The binder, a 121-residue nanobody, covered a largely acidic surface on a DUF433 domain-containing protein from Alkalilimnicola ehrlichii. The patch took in two loops and parts of the neighbouring helices. All structures and binding outcomes described here were computed, not measured.

Target sequence: MPVIDRITSDPHILDGQPHIRGTQLTVRSIIDALIKYRNCERLLAEHPELDPEDVRAAAEFAANHADSRLAC

Starting binder: QVQLVESGGGLVQAGGSLRLSCAASGFFFERGGGHWYRQAPGKEREWVAAIGPGGGGTHYADSVKGRFTISRDNAKNTVYLQMNSLKPEDTAVYYCNVKDPHGEDERIIYWGQGTQVTVSA

Here is the predicted structure of the unmutated complex.
């Protein structure tokens, strides 16, 4: 079963910010939403283009350079 | 050609149960997550539940939490919604969507045609 890299960056997209592949949603925007909502349900409700694995991938990406975790 | 077929709707008395299915064909289902939505007459479409591609990461709207369970069977390319303790307020057309995380282009989101659920008092 192939593993899909859900986080990507491209200098021509969103000023090179890491984002969810195939969307315009940056890792930062997902983390900000999780902090604001304190859960992922509203984020998932607002974004039919996301699934729960996208949210987990964004949180793991953010945590790789800081010792904090925001789990769904 | 991607196709989604929802089924399992019907008429049921309050307190009853139904199991909805959303069967997909034509793409790699196991890589994408899924959602269920519903739309009652005269209302905006409302999110109900979501599930991640591995079957984990289930999430529910507050209005259905504890009564509905989303699940999936990747061998059958199917997402399910088990609906228990149904209320007249659950009456709606239920839609699924699934994602094809193609990875090269914009993410494609596929929607089904919907299945009617009617809960009588």

Numbering runs sequentially along each chain and follows no antibody scheme. In the starting model, the binder's Trp47 and His59 lay against the target's helix at Glu41 and Leu44. The binder's His35, Lys99 and Ile109 met the target loop from Pro48 to Leu50, while Arg107 in CDR3 reached the target's Arg21, Gly22, Glu49 and Asp54. Each mutant was made from, and compared with, the best design up to that point, called the parent.

Carrying G57Y/H59Y/I109W, the binder was predicted to interact with the target far more weakly than the parent did. No reliable pose emerged. The binder's His59 had hydrogen-bonded to the target's Glu41 and packed against Cys40, Leu44, Pro52 and Cys72, Ile109 had rested on Pro48 and Glu49, and Gly57 had only grazed Pro52. Three larger rings may have crowded the interface, but no single edit could be blamed.

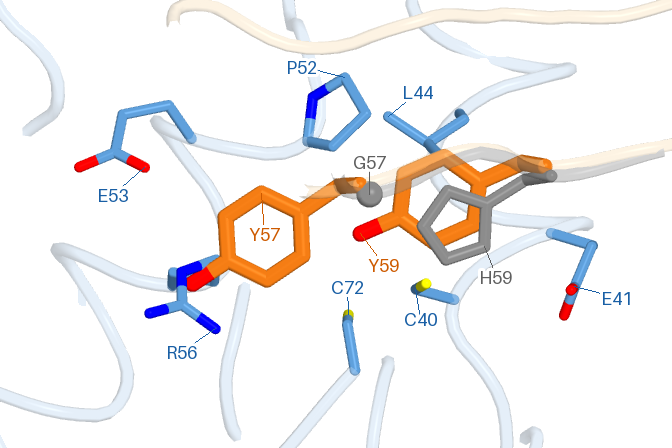
H59Y and G57Y, laid onto the parent's pose near the target's Glu41, Leu44 and Pro52, with old side chains gray, new ones orange and target residues blue. Each close-up shows one of several predicted models, with close polar atoms joined by dashes; the text counts only contacts that most of the models share.

N97D was predicted to destabilize the complex severely. The binder's Asn97 had made only marginal contact with the target's Pro48, yet with aspartate there the model found no convincing pose. So small a contact did not explain the loss. Possibly a negative charge was poorly tolerated facing the target's acidic loop.

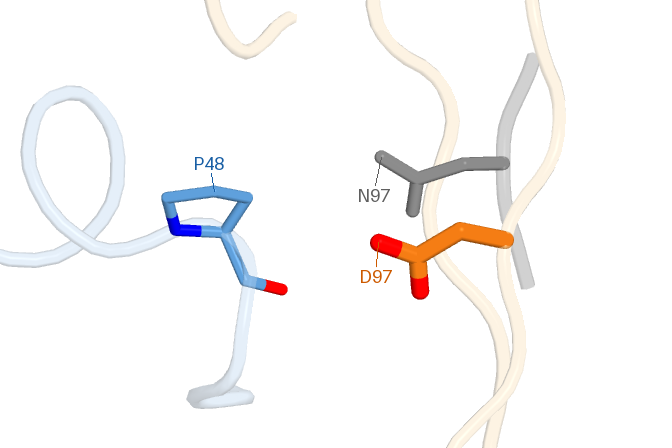
N97D beside the target's Pro48.

With A50W, the binder gripped the target far better in the prediction. In CDR2, Ala50 had touched only the target's Pro52, whereas tryptophan spread across Asp51, Pro52 and Glu53. Aromatic rings pack well against proline, and this one probably filled space that a methyl group left empty. The surrounding contacts shifted too. The binder's His35 gained packing on the target's Asp51, Tyr37 met Pro48, and Arg45 hydrogen-bonded to the Ala45 backbone, while the binder's Arg31, Gly33 and Pro53 lost contacts with Arg6, Asp51 and Glu53, respectively. This mutant became the parent.

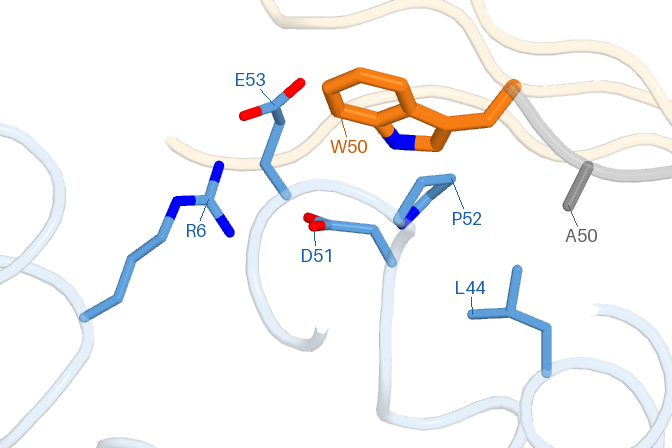
A50W with the target's Asp51, Pro52 and Glu53.

The binder bearing E104Y was expected to engage the target about as tightly as the parent. Its Glu104 had skimmed the target's Gly22, and tyrosine did little more, brushing Arg21 and Gly22. The ring apparently found too little surface to matter, and the parent was retained.

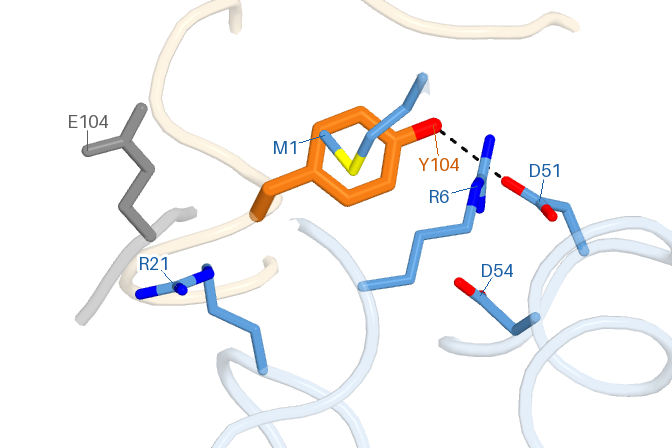
E104Y with the target's Arg6, Arg21 and Asp54.

Carrying G103I/E104G/E106M, the binder formed a predicted interaction that roughly matched the parent's. Methionine at 106 packed on the target's Gly22 and Thr23, where glutamate had hardly reached Gly22. Positions 103 and 104 gave up their faint contacts with the target's Arg21 and Gly22. These small changes brought no net benefit, and the edits were not kept.

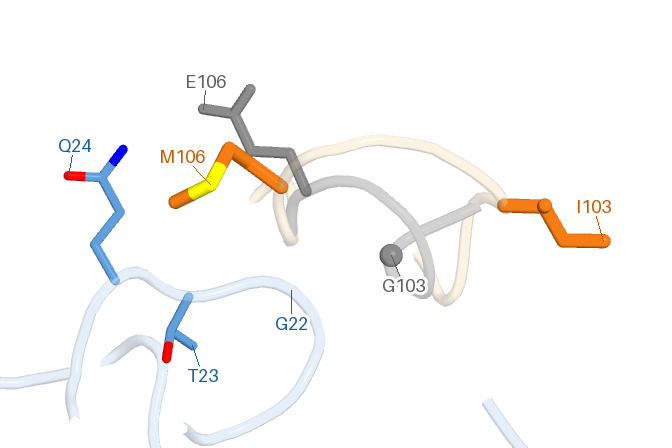
E106M and G103I near the target's Gly22, Thr23 and Gln24.

W50M/E106V/I109K greatly destabilized the modelled complex. The binder's Met50 still covered the target's Asp51 and Pro52 but no longer packed on Glu53. Lys109 made no lasting contact where isoleucine had packed on the target's Pro48 and Glu49, and Val106 stayed as peripheral as the glutamate. The binder's His35 and His59 also lost their hydrogen bonds to the target's Leu50 backbone and Glu53. Reduced packing at 50 and 109 was a plausible cause, though their shares could not be separated.

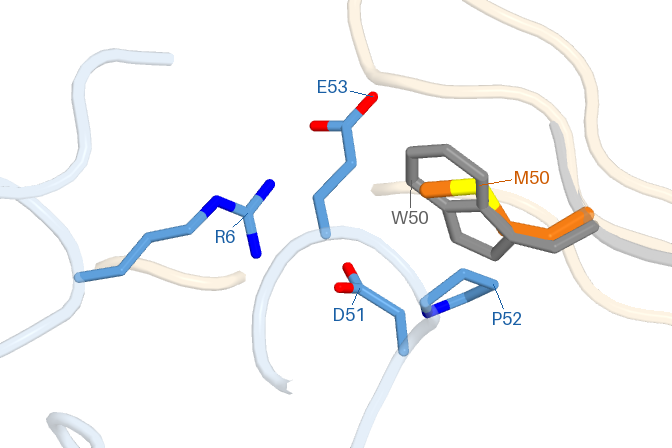
W50M with the target's Asp51, Pro52 and Glu53.

With K99N/G103S/R107L, the predicted grip on the target was far worse. The model could not place the binder with confidence. In the parent, Lys99 had formed a salt bridge with the target's Asp51, and Gly103 had been marginal. The binder's Arg107 had paired with the target's Asp54, hydrogen-bonded to the backbones of Arg21, Gly22 and Glu49, and packed against Thr23. Leucine offers neither a charge nor side-chain hydrogen bonds, making that edit a likely contributor, although both salt bridges were removed together.

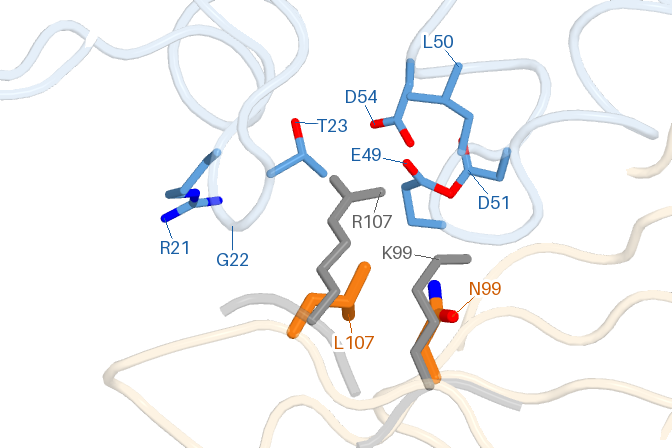
R107L and K99N, laid onto the parent's pose beside the target's Arg21, Glu49, Asp51 and Asp54.

The binder bearing W50Y/E104T/D105N engaged the target about as tightly as the parent in the computation. Tyrosine at 50 covered the target's Asp51, Pro52 and Glu53 just as tryptophan had, suggesting that either broad ring could serve. The binder's Thr104 made no steady contact, and Asn105 remained at the fringe of the target's Gly22. The binder's Lys99 gained packing on the target's Leu50, while His35 lost its hydrogen bond there. The parent kept Trp50.

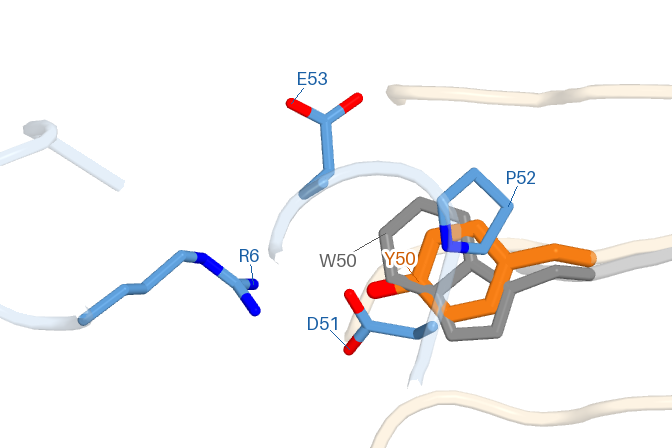
W50Y with the target's Asp51, Pro52 and Glu53.

Carrying N97E/K99T/R107F, the binder had a much weaker predicted interaction than the parent. Again there was no dependable pose. The edits removed the binder's salt bridges to the target's Asp51 and Asp54 and placed an acid near the target's Pro48, as N97D had. Phenylalanine retained bulk at 107 but none of arginine's polar chemistry. Together they probably made the binder a poor match for the acidic surface.

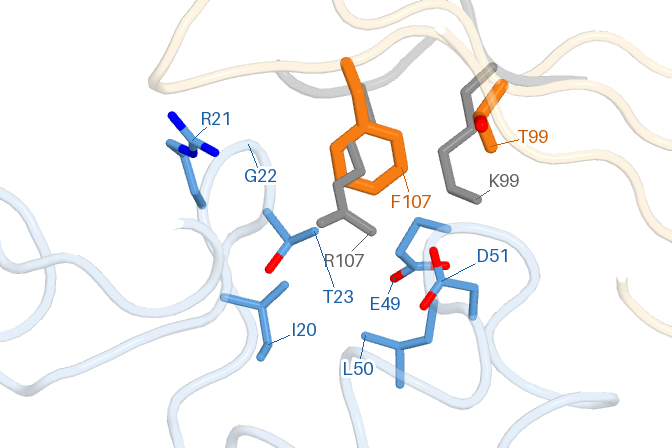
R107F and K99T, laid onto the parent's pose near the target's Arg21, Gly22, Glu49 and Asp51.

E106H left the predicted stability of the complex essentially unchanged. Histidine, like glutamate, only brushed the target's Gly22, and the binder's Lys99 picked up packing on the target's Leu50. Position 106 seemed to lie at the rim, where the charge mattered little. The edit was not adopted.

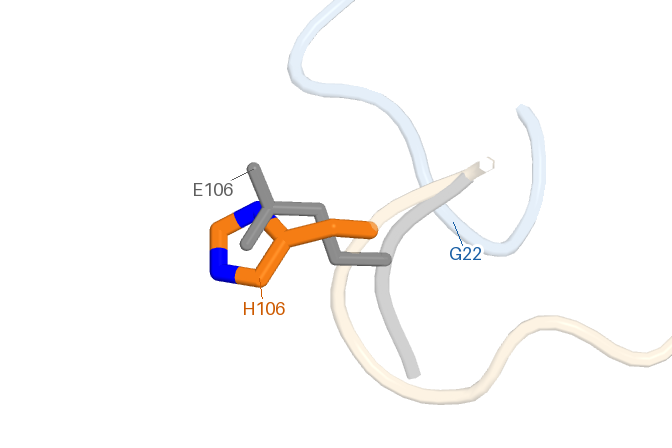
E106H beside the target's Gly22.

With I109L, the binder was modelled to grip the target about the same. Leucine packed on the target's Pro48 and Glu49 as isoleucine had. The site appeared to accept a hydrophobic side chain of this size with either branching, and Ile109 stayed.

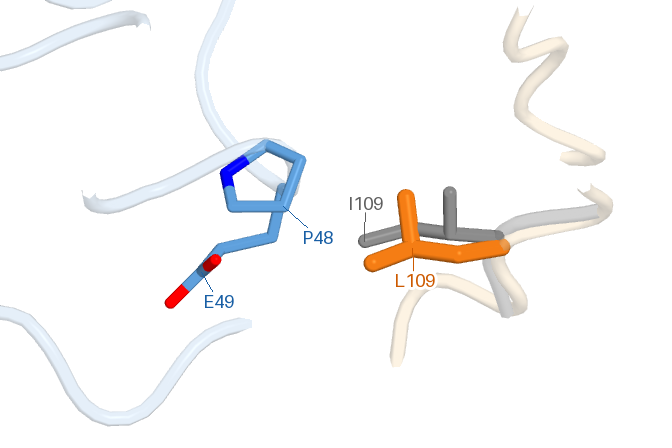
I109L against the target's Pro48 and Glu49.

The binder bearing W50M/K99F/I109D was predicted to engage the target far less tightly than the parent. No credible pose was found. The edits took the ring away from the target's Pro52, removed the salt bridge to Asp51, and put a carboxylate where isoleucine had packed on Pro48 and Glu49. Repulsion between the binder's Asp109 and the target's Glu49 was possible, but any of the three edits could have contributed.

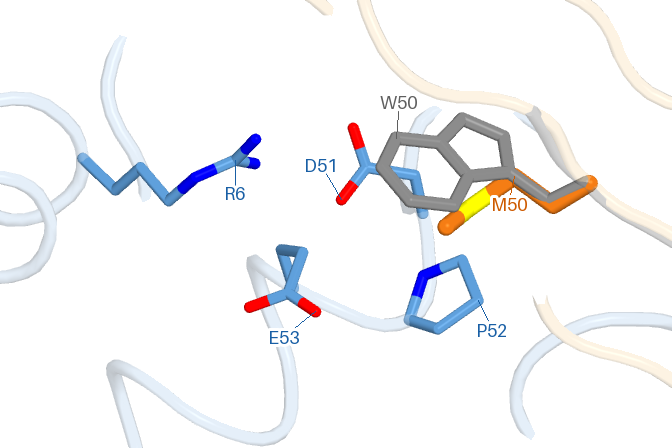
W50M, laid onto the parent's pose at the target's Asp51, Pro52 and Glu53.

Carrying G103S/E104D/E106R, the binder formed a computed interaction about equal to the parent's. Its Ser103 and Asp104 stayed peripheral, but Arg106 moved in from the rim, pairing with the target's Asp54 and hydrogen-bonding to the Arg21 and Gly22 backbones, close to the like-charged Arg6. The binder's Arg107 meanwhile lost its bond to the target's Arg21. The new arginine seemed to take over part of an existing role, which would explain the lack of gain. The parent stood.

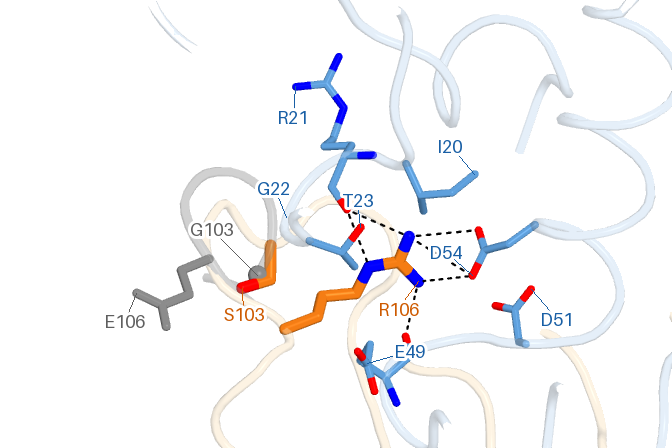
E106R and G103S, with the parent laid onto the mutant's pose, near the target's Arg21, Gly22 and Asp54.

H59N made little difference to the predicted stability of the complex. In this parent, the binder's His59 packed on the target's Pro52 and hydrogen-bonded to Glu53. Asparagine kept the packing and lost the bond, which therefore seemed to contribute little. His59 was retained.

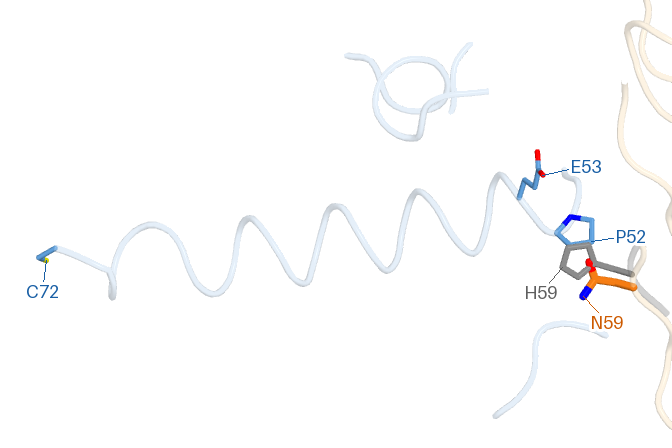
H59N near the target's Pro52 and Glu53.

With W50V/R107S/I109V, the binder was expected to grip the target far worse. The model settled on no trustworthy pose. All three side chains shrank, at positions that had covered the target's Asp51 to Glu53, paired with Asp54, and packed on Pro48 and Glu49. Too much contact was probably removed at once, with no way to apportion the loss.

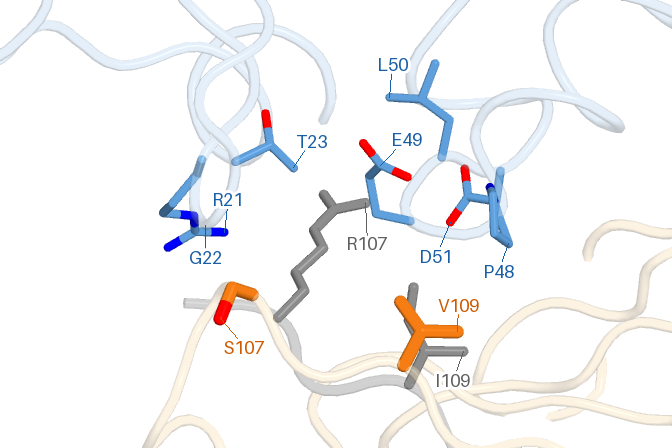
R107S and I109V, laid onto the parent's pose near the target's Arg21, Gly22, Pro48 and Glu49.

The binder bearing N97R/G103P/D105N engaged the target about as tightly as the parent in the model. Its Arg97 packed on the target's Pro48 and hydrogen-bonded to that residue's backbone, while Pro103 and Asn105 made no steady contact. The binder's Glu106 gained a salt bridge with the target's Arg21, but Arg107 lost its backbone bond to Gly22. Tolerance of arginine at 97 suggested that charge, more than size, lay behind the earlier result with aspartate. None of these edits was carried forward.

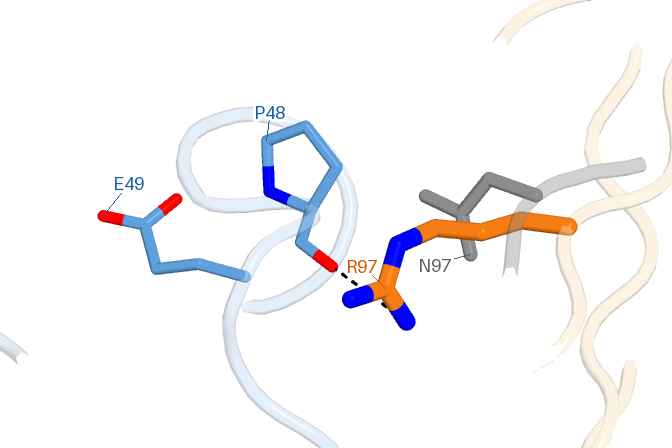
N97R beside the target's Pro48 and Glu49.

Carrying K99I/P101R/E104Y, the binder formed a stronger predicted interaction with the target than the parent did. Ile99 gave up lysine's salt bridge with the target's Asp51 and packed on Glu49, so that bridge was dispensable in this setting. Arg101 came near the target's Arg6, a like-charge approach with no obvious benefit, where proline had made no steady contact. Tyr104 now packed on the target's Arg21. The binder's Asp105 also formed a salt bridge with Arg21, and Tyr37 hydrogen-bonded to the target's Leu44 backbone, while Arg107 lost its backbone bond to Gly22. Since E104Y alone had been neutral, the gain presumably needed at least one of the other edits. All three were kept.

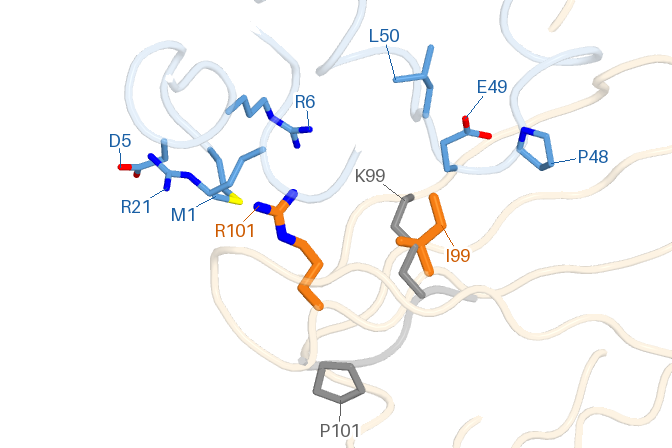
K99I and P101R with the target's Arg6, Pro48, Glu49 and Leu50.

The best design overall carried A50W/K99I/P101R/E104Y. It was predicted to bind far better than the starting binder, with moderate confidence in the modelled interface.

Final binder: QVQLVESGGGLVQAGGSLRLSCAASGFFFERGGGHWYRQAPGKEREWVAWIGPGGGGTHYADSVKGRFTISRDNAKNTVYLQMNSLKPEDTAVYYCNVIDRHGYDERIIYWGQGTQVTVSA

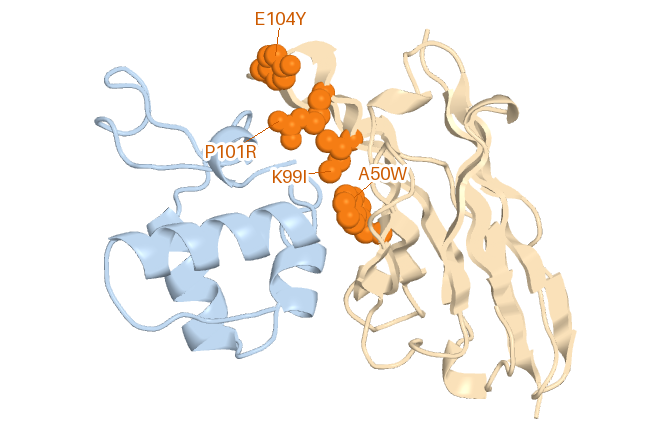
The whole final complex, with the target pale blue, the binder pale orange and the side chains that differ from the start as orange spheres.

The predictions favored, most clearly, a broad aromatic side chain at binder position 50, tryptophan or tyrosine, lying across the target's Asp51, Pro52 and Glu53. They also favored keeping Arg107 to meet the target's Asp54 and nearby backbone. Every mutant lacking it lost its pose, although it was never replaced alone. Isoleucine or leucine suited position 109, against the target's Pro48 and Glu49. The binder's His35, Tyr37, Arg45, Trp47 and Trp111, none of them edited, completed the modelled interface along the target's Glu41 to Asp51.

Binder positions 103 to 106 were permissive, and His59 could give way to asparagine. The favored CDR3 combined Ile99, Arg101 and Tyr104, with Tyr104 and Asp105 engaging the target's Arg21. The predictions argued against an acid at binder position 97 and, less firmly because those edits came in groups, against a non-aromatic residue at 50, a charge at 109, or loss of the arginine at 107.